The starting design was a nanobody that sat against a largely helical face of its target, a bacterial PIN domain-containing protein. All structures and binding outcomes described here were computational predictions, and none came from an assay.

Target sequence: MKNTLVDAGPLIALFDKDDIYHKQMLEFLKSYNCHLYTTWPVITETLYVLSFSTEVQLDFLSWLDRGGLRVLNFDQNILKRVIDLTKKYNDLAADFADASLVAVAEREDIKDIVSIDSDFNLYQTKKGTFLNNIFISS

Starting nanobody: QWQLVESGGGLVQAGGSLRLSCTASGFAVGISFMGWYRQTAGNEREWVAFIYFSGRTEYADSVKGRFTISRDNAKNTVYLQMNSLKPEDTAVYYCATLRTGDDAEGSWGQGTPVTVSS

Modelled complex:
């Protein structure tokens, strides 16, 4: 079973029935064997987008509380790396959530990501590799 | 330790009704996200109905208005009431949890076959 990061887009899709990827995410989650990891910046972004309904936000938070995905620790070393990534990719409008995912991917040696956004193929890790998007680039 | 046991499947004429049951042991359905999936021969499992922690429900377009998912926390059981059944509803029906804990594999029951004759 592979360790896999998840971005806000797929999480929003999972809990918003009107999202164009909603059905695809429900089926992906049940058919794909992986451990899902994310960061608190991603969780915050997801909750912001789901703010149209407190009930939907609570369904997401309840899923998180029951271990639907695991939130990776964000320490000072991750913050230092986020600063470096933000400087390096300032022209790409990389946001805090994106940078946090790249930083934890490097620390944990995680290579795969579930994302609706193709921009993750633009960010290099320290090793010069790219995250592999297993949701939309297949 | 976790188990899901489906029951209530069988042979029914088109237009008929069945109620499927899914009884859980080793965890509580009231604190899990539960769903029904179905599988026809040679195809991948497809989502049918889902019930969230809050009690919100969702249905695939093909069953909306005909199927109703519900749960009874005291009996630790999730139900799928299937009305106005069509031959295309013929499948093996599986109860499943949406991913919980450390396990990326959702728990699946053994399945209960439903055959709808014309």
């Amino acid at each position: 079973m592979k360790n896999t990061l998840v971005d806000a887009g797929p999480l929003i899709a999972l809990f918003d029935k009107d999202d164009i990827y909603h059905k695809q995410m429900l089926e992906f989650l049940k058919s794909y064997n992986c451990h899902l990891y994310t960061t608190w910046p991603v969780i915050t972004e997801t909750l912001y987008v789901l703010s149209f309904s407190t009930e939907v936000q609570l369904d997401f938070l309840s899923w998180l509380d029951r271990g639907g995905l695991r939130v990776l620790n964000f320490d000072q070393n991750i913050l230092k790396r986020v600063i470096d990534l933000t400087k390096k990719y300032n022209d790409l409008a990389a946001d805090f959530a994106d940078a946090s995912l790249v930083a934890v991917a490097e620390r944990e040696d995680i290579k795969d990501i579930v994302s609706i956004d193709s921009d993750f193929n633009l960010y290099q890790t320290k090793k010069g590799t790219f995250l592999n998007n297993i949701f939309i680039s297949s | 330790q976790w188990q899901l046991v489906e029951s209530g499947g069988g042979l029914v004429q088109a237009g008929g009704s069945l109620r499927l049951s899914c009884t859980a042991s080793g965890f509580a359905v009231g604190i899990s996200f539960m769903g029904w999936y179905r599988q026809t021969a040679g195809n991948e499992r497809e989502w049918v109905a889902f019930i969230y922690f809050s009690g919100r429900t969702e249905y695939a377009d093909s069953v909306k208005g005909r199927f109703t998912i519900s749960r009874d926390n005291a009996k630790n059981t999730v139900y799928l009431q299937m009305n106005s059944l069509k031959p295309e509803d013929t499948a093996v029906y599986y109860c499943a949890t949406l991913r919980t804990g450390d396990d990326a594999e959702g728990s699946w029951g053994q399945g209960t076959p439903v055959t709808v004759s014309s």

Residues are numbered sequentially along each chain, not by an antibody scheme, and every substitution was in the nanobody. In CDR1, I31 rested on target R66, and F33 on target D59 and W63. CDR2 gathered Y52, S54 and R56 around the same aspartate, while its E58 reached target K17 and H22. In CDR3, L98 lay against target L29 and W63, and D102 met target H35 and R70. The framework also took part, with W47 on target L26 and with Y37 and W108 on target K30. Each new design was compared with the working design, meaning the best so far, which at first was this one.

The first design combined I31W+Y52R, replacing the isoleucine on target R66 and the tyrosine against target F15 and D59. Predicted affinity decreased. No reliable pose emerged, so the new contacts were unknown. Either the added bulk at 31 or the exchange of a ring for a flexible, charged chain at 52 could have been responsible.

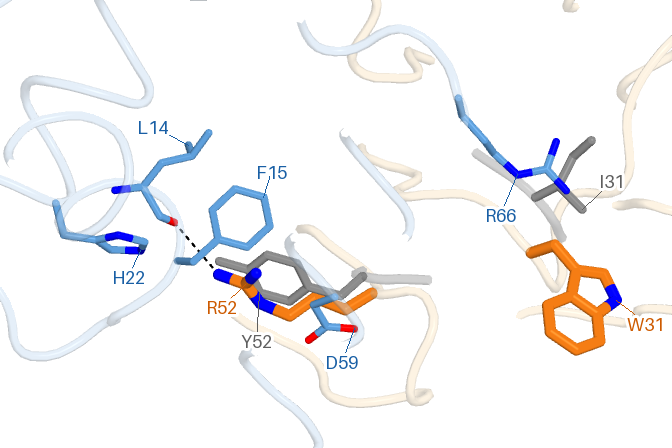
I31W+Y52R with target L14, F15, H22, D59 and R66; in close-ups, old side chains are gray, new ones orange and target residues blue. Here and below, any dashes link polar atoms that lie close in one sampled model; the discussion ignores those that don't recur across predictions.

In F33T+S54T, the phenylalanine had lain against target D59 and W63, while the serine had touched target E55 and hydrogen-bonded to D59. This design was predicted to bind worse, and its placement was uncertain. A small, polar threonine may have covered target W63 poorly, but this comparison alone could not separate the substitutions.

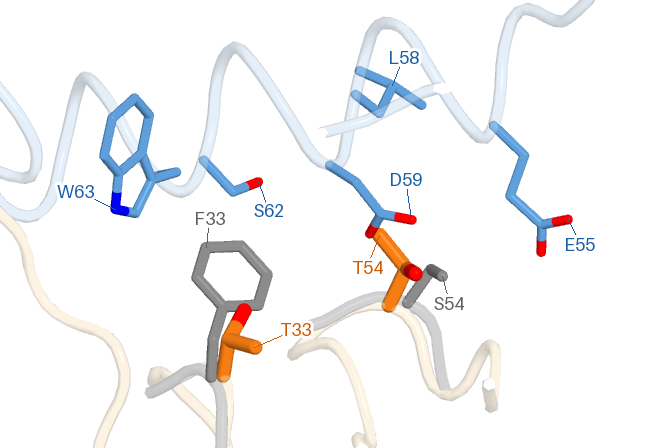
F33T+S54T laid onto the working design's pose, with target E55, L58, D59, S62 and W63.

I31D put an acid in place of the isoleucine resting on target R66. Computed binding stayed about level, and the substitution was not kept. D31 still lay against the arginine and added a salt bridge and a backbone hydrogen bond to it, while nanobody W47 gained contact with target E27. The charge pair may only have repaid the cost of drawing both groups away from water.

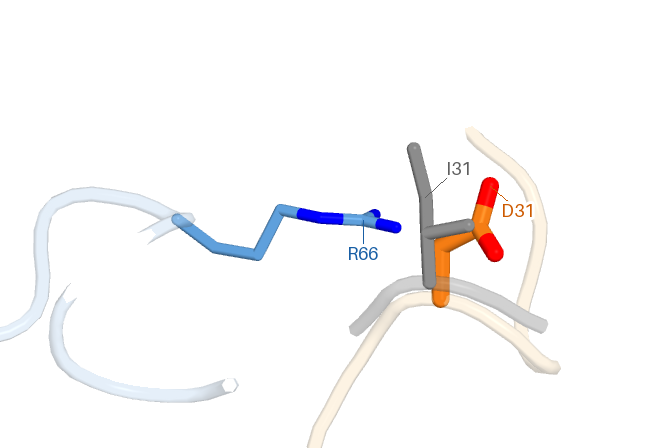
I31D beside target R66.

Y52L exchanged the tyrosine on target F15 and D59 for a smaller, aliphatic side chain. It was predicted to be harmless but offered no gain, so the tyrosine stayed. L52 touched only target D59, and nanobody D102 lost its salt bridge to target R70. Neither that bridge nor the ring's contact with target F15 appeared essential.

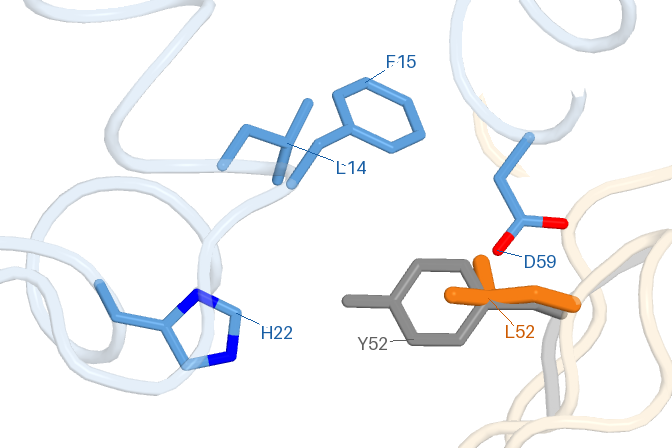
Y52L with target L14, F15, H22 and D59.

With I31L, the side chain on target R66 changed shape but remained hydrophobic. Predicted affinity was essentially unchanged, and the working design stood. L31 only grazed the arginine, and the bridge from nanobody D102 to target R70 again disappeared. Hydrophobic packing at 31 therefore seemed to contribute little.

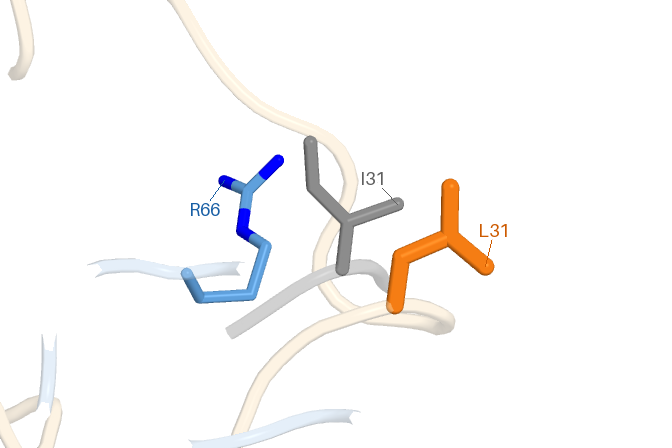
I31L next to target R66.

S54D replaced the serine that touched target E55 and hydrogen-bonded to target D59 through both backbone and side chain. Computed binding went down. The model gave no dependable arrangement, but a carboxylate so near those acids would probably have been repelled, and it could not have donated the hydroxyl's hydrogen bond.

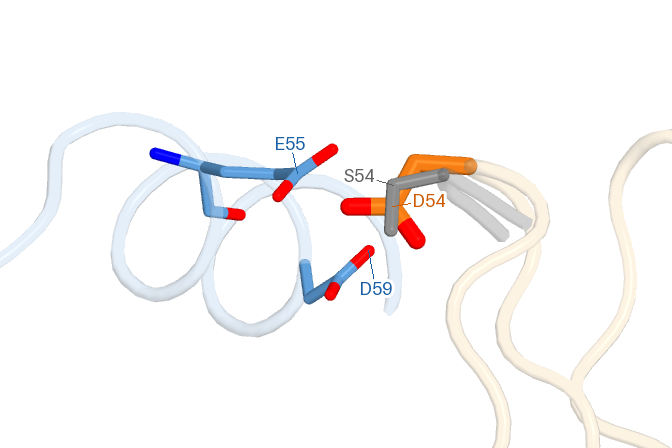
S54D laid onto the working design's pose, with target E55 and D59.

R56W placed a tryptophan where arginine had run along target E55 and formed a salt bridge with target D59. The substitution was predicted to weaken binding. Its contacts could not be assigned with confidence, though losing a positive charge beside an acidic patch was a plausible cause.

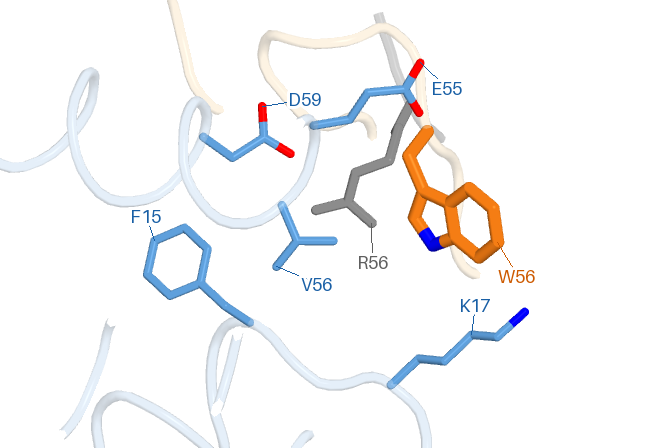
R56W with target F15, K17, E55, V56 and D59.

R56Y gave the same position, the partner of target E55 and D59, a ring bearing a hydroxyl. This design was predicted to bind worse and had no well-defined pose. A neutral hydrogen-bond donor apparently could not stand in for arginine's charged guanidinium group.

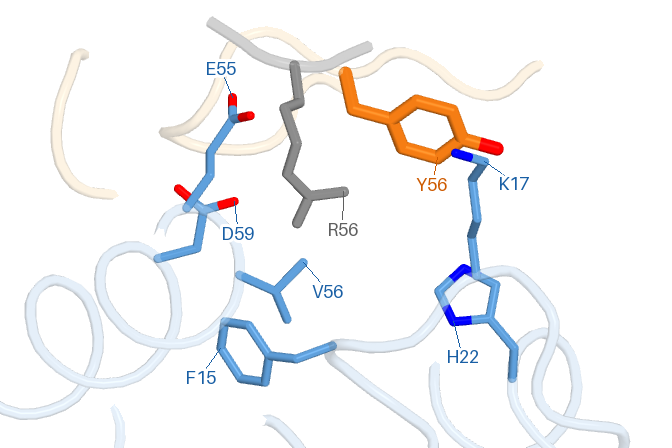
R56Y with target F15, K17, H22, E55, V56 and D59.

S32E lengthened and charged a CDR1 residue that had made no consistent contact with the target. Predicted affinity increased, and this became the working design. E32 formed a salt bridge with target R66, and nanobody I31 gained a backbone hydrogen bond to that arginine. In the framework, E46 paired with target K23 and W47 met target E27. The glutamate probably helped by adding an attraction without giving up an existing contact, perhaps settling the whole nanobody more closely.

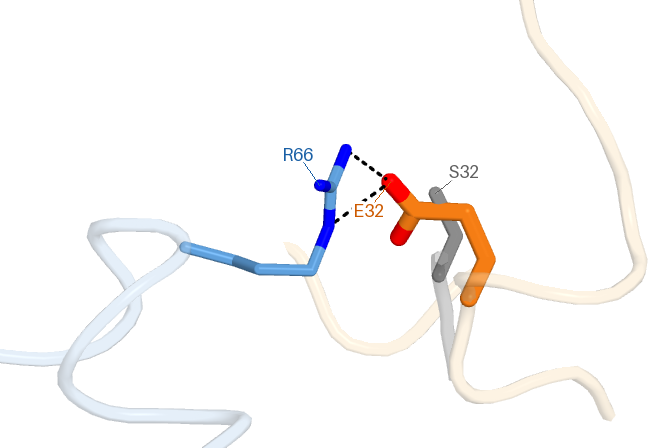
S32E beside target R66.

On this background, S54N put an amide in place of the hydroxyl that lay by target E55 and bonded to target D59. Computed binding went down sharply, leaving no trustworthy pose. Since asparagine is neutral, charge repulsion could not be the whole explanation at 54. The site seemed to need a hydroxyl held close to the backbone.

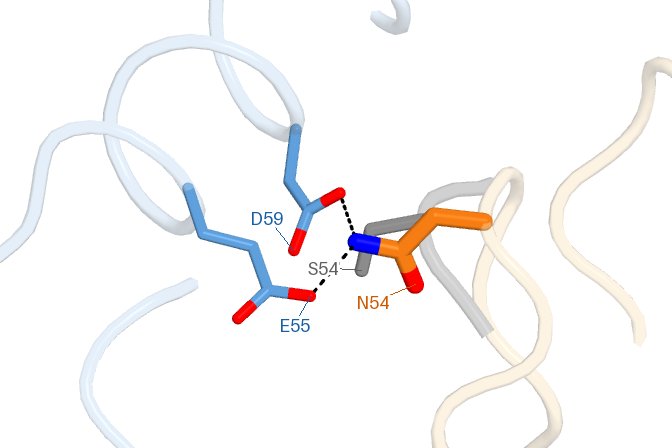
S54N with target E55 and D59.

R56L replaced an arginine that now lay against target E55 and V56 as well as bridging to target D59. It was predicted to be very harmful. No convincing complex was obtained, but leucine could at best have mimicked arginine's hydrocarbon stem, with nothing to offer the aspartate.

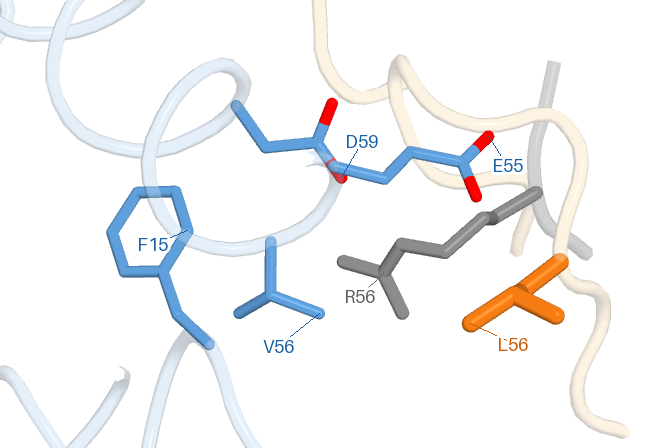
R56L with target F15, E55, V56 and D59.

R56G removed altogether the side chain that met target E55, V56 and D59. Predicted affinity decreased greatly, and the binding geometry was unresolved. Because glycine also fared badly, crowding alone was unlikely to explain the bulkier replacements. Their common feature was the missing arginine.

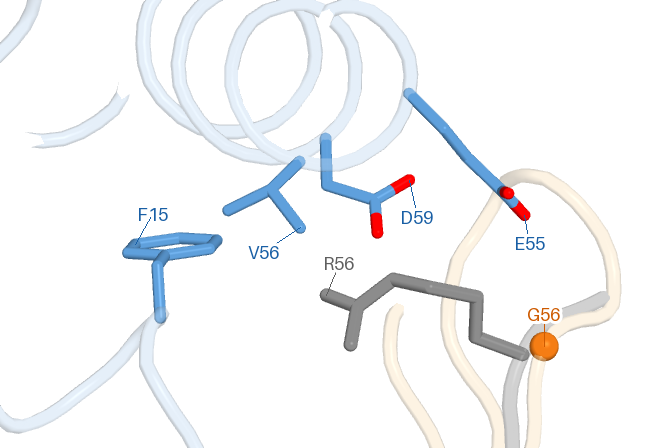
R56G among target F15, E55, V56 and D59.

S54T+R56K made conservative changes to the serine and arginine that both touched target E55 and bonded to target D59. The design was predicted to bind far worse, with no pose firm enough to interpret. A hydroxyl and a positive charge were both still present, which suggested that exact geometry mattered at one position or both.

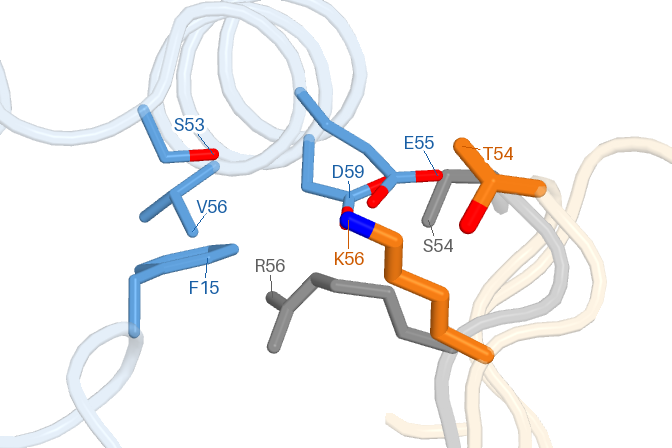
S54T+R56K laid onto the working design's pose, with target F15, S53, E55, V56 and D59.

E58T shortened and neutralized a CDR2 glutamate that, in the working design, touched only target K17. Computed binding went up by a wide margin, and the substitution was carried forward with S32E. T58 lay against target H22 and hydrogen-bonded to it. Nanobody Y37 and F50 gained contact with target L26, and nanobody D102 settled against target H35. The compact threonine likely suited the histidine better than a long acid did, letting neighboring surfaces close together.

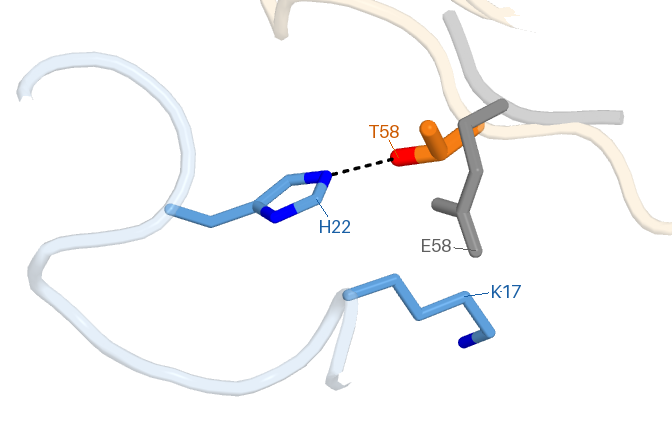
E58T with target K17 and H22.

S54T, now alone, added a methyl group to the serine that touched target E55 and bonded to target D59. Predicted affinity held about steady, so serine was retained. T54 preserved the hydrogen bonds and touched both acids, and nanobody F53 added a backbone hydrogen bond to target D59. This supported the need for a hydroxyl at 54. It also pointed to F33T and R56K as the likelier causes of the earlier paired losses, although those designs had different backgrounds.

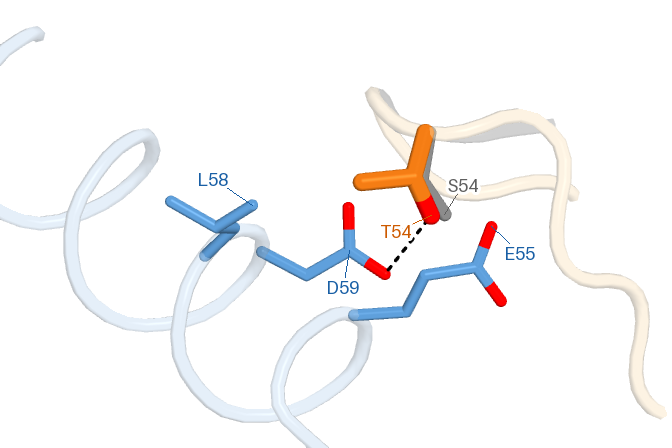
S54T with target E55, L58 and D59.

I31D+F33I altered the isoleucine on target R66 and the phenylalanine that by now touched target F15, D59, S62 and W63. The pair was predicted to be helpful and joined the working design. D31 formed a salt bridge with target R66, while I33 kept contact with target F15 and W63. Nanobody F53 gained packing and a backbone hydrogen bond with target D59, and nanobody E46 came against target K23, though nanobody T100 lost its hydrogen bond to the backbone of target G68. A smaller hydrophobic residue at 33 may have made room for CDR2. However, F33I was never tried alone, and I31D had been neutral only in an earlier background, so the credit belonged to the pair.

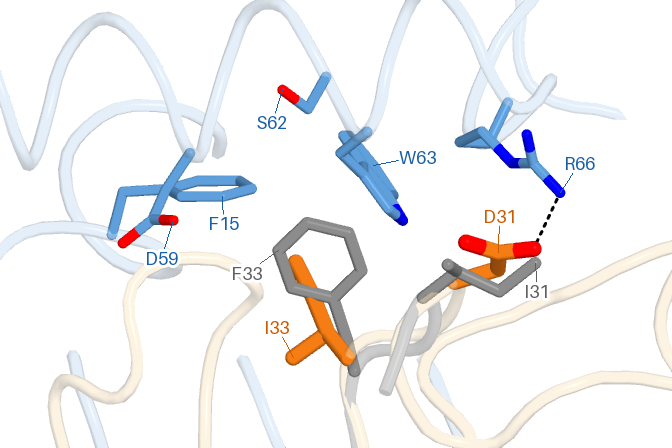
I31D+F33I with target F15, D59, S62, W63 and R66.

L98F enlarged the CDR3 leucine that lay against target L26 and W63 and made a backbone hydrogen bond to the latter. It was predicted to weaken binding and was dropped. F98 kept those contacts and also reached target L14, L29 and K30, while nanobody S107 gained a backbone hydrogen bond to that lysine. Yet nanobody Y37 lost its packing against target L26, and nanobody T100 its hydrogen bond to the backbone of target C34. The ring may have won its extra contacts by pushing its neighbors out of place.

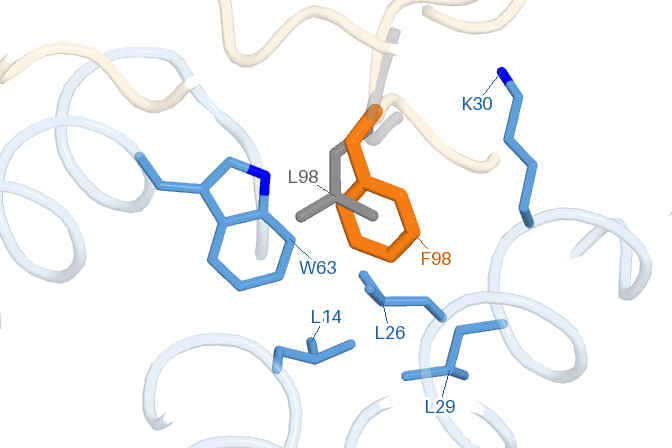
L98F with target L14, L26, L29, K30 and W63.

The best design overall carried I31D+S32E+F33I+E58T. It was predicted to bind far better than the start, with a confidently modelled interface.

Final nanobody: QWQLVESGGGLVQAGGSLRLSCTASGFAVGDEIMGWYRQTAGNEREWVAFIYFSGRTTYADSVKGRFTISRDNAKNTVYLQMNSLKPEDTAVYYCATLRTGDDAEGSWGQGTPVTVSS

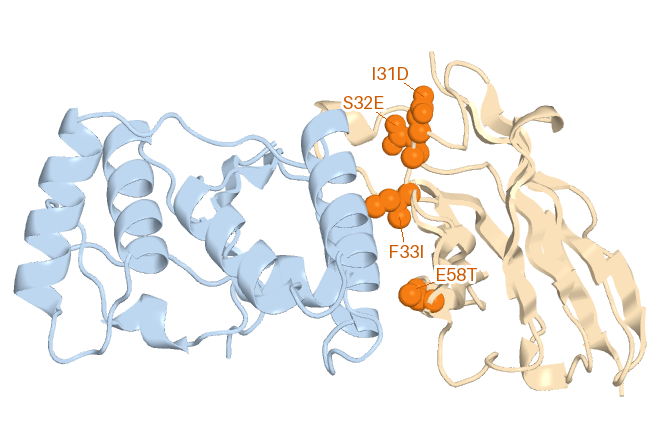
The final complex, with the target in pale blue, the nanobody in pale orange and the side chains of I31D+S32E+F33I+E58T as orange spheres.

Taken together, the predictions favored a binder that met the acidic patch at target E55 and D59 precisely, with arginine at 56 and serine or threonine at 54. They favored threonine at 58 against target H22, and acidic CDR1 residues near target R66. In the final model, nanobody D31 held that salt bridge and E32 had no steady contact, so the acids may not have contributed independently. On the hydrophobic surface around target F15, L26 and W63, the preferred design used medium-sized aliphatic residues, isoleucine at 33 and leucine at 98, while framework Y37, W47 and W108 covered the helix bearing target L26 and K30. Binder positions 31 and 52 both tolerated leucine. The predictions argued against replacing nanobody R56, placing aspartate or asparagine at 54, enlarging 98 to phenylalanine and, less certainly, putting a small polar residue at 33.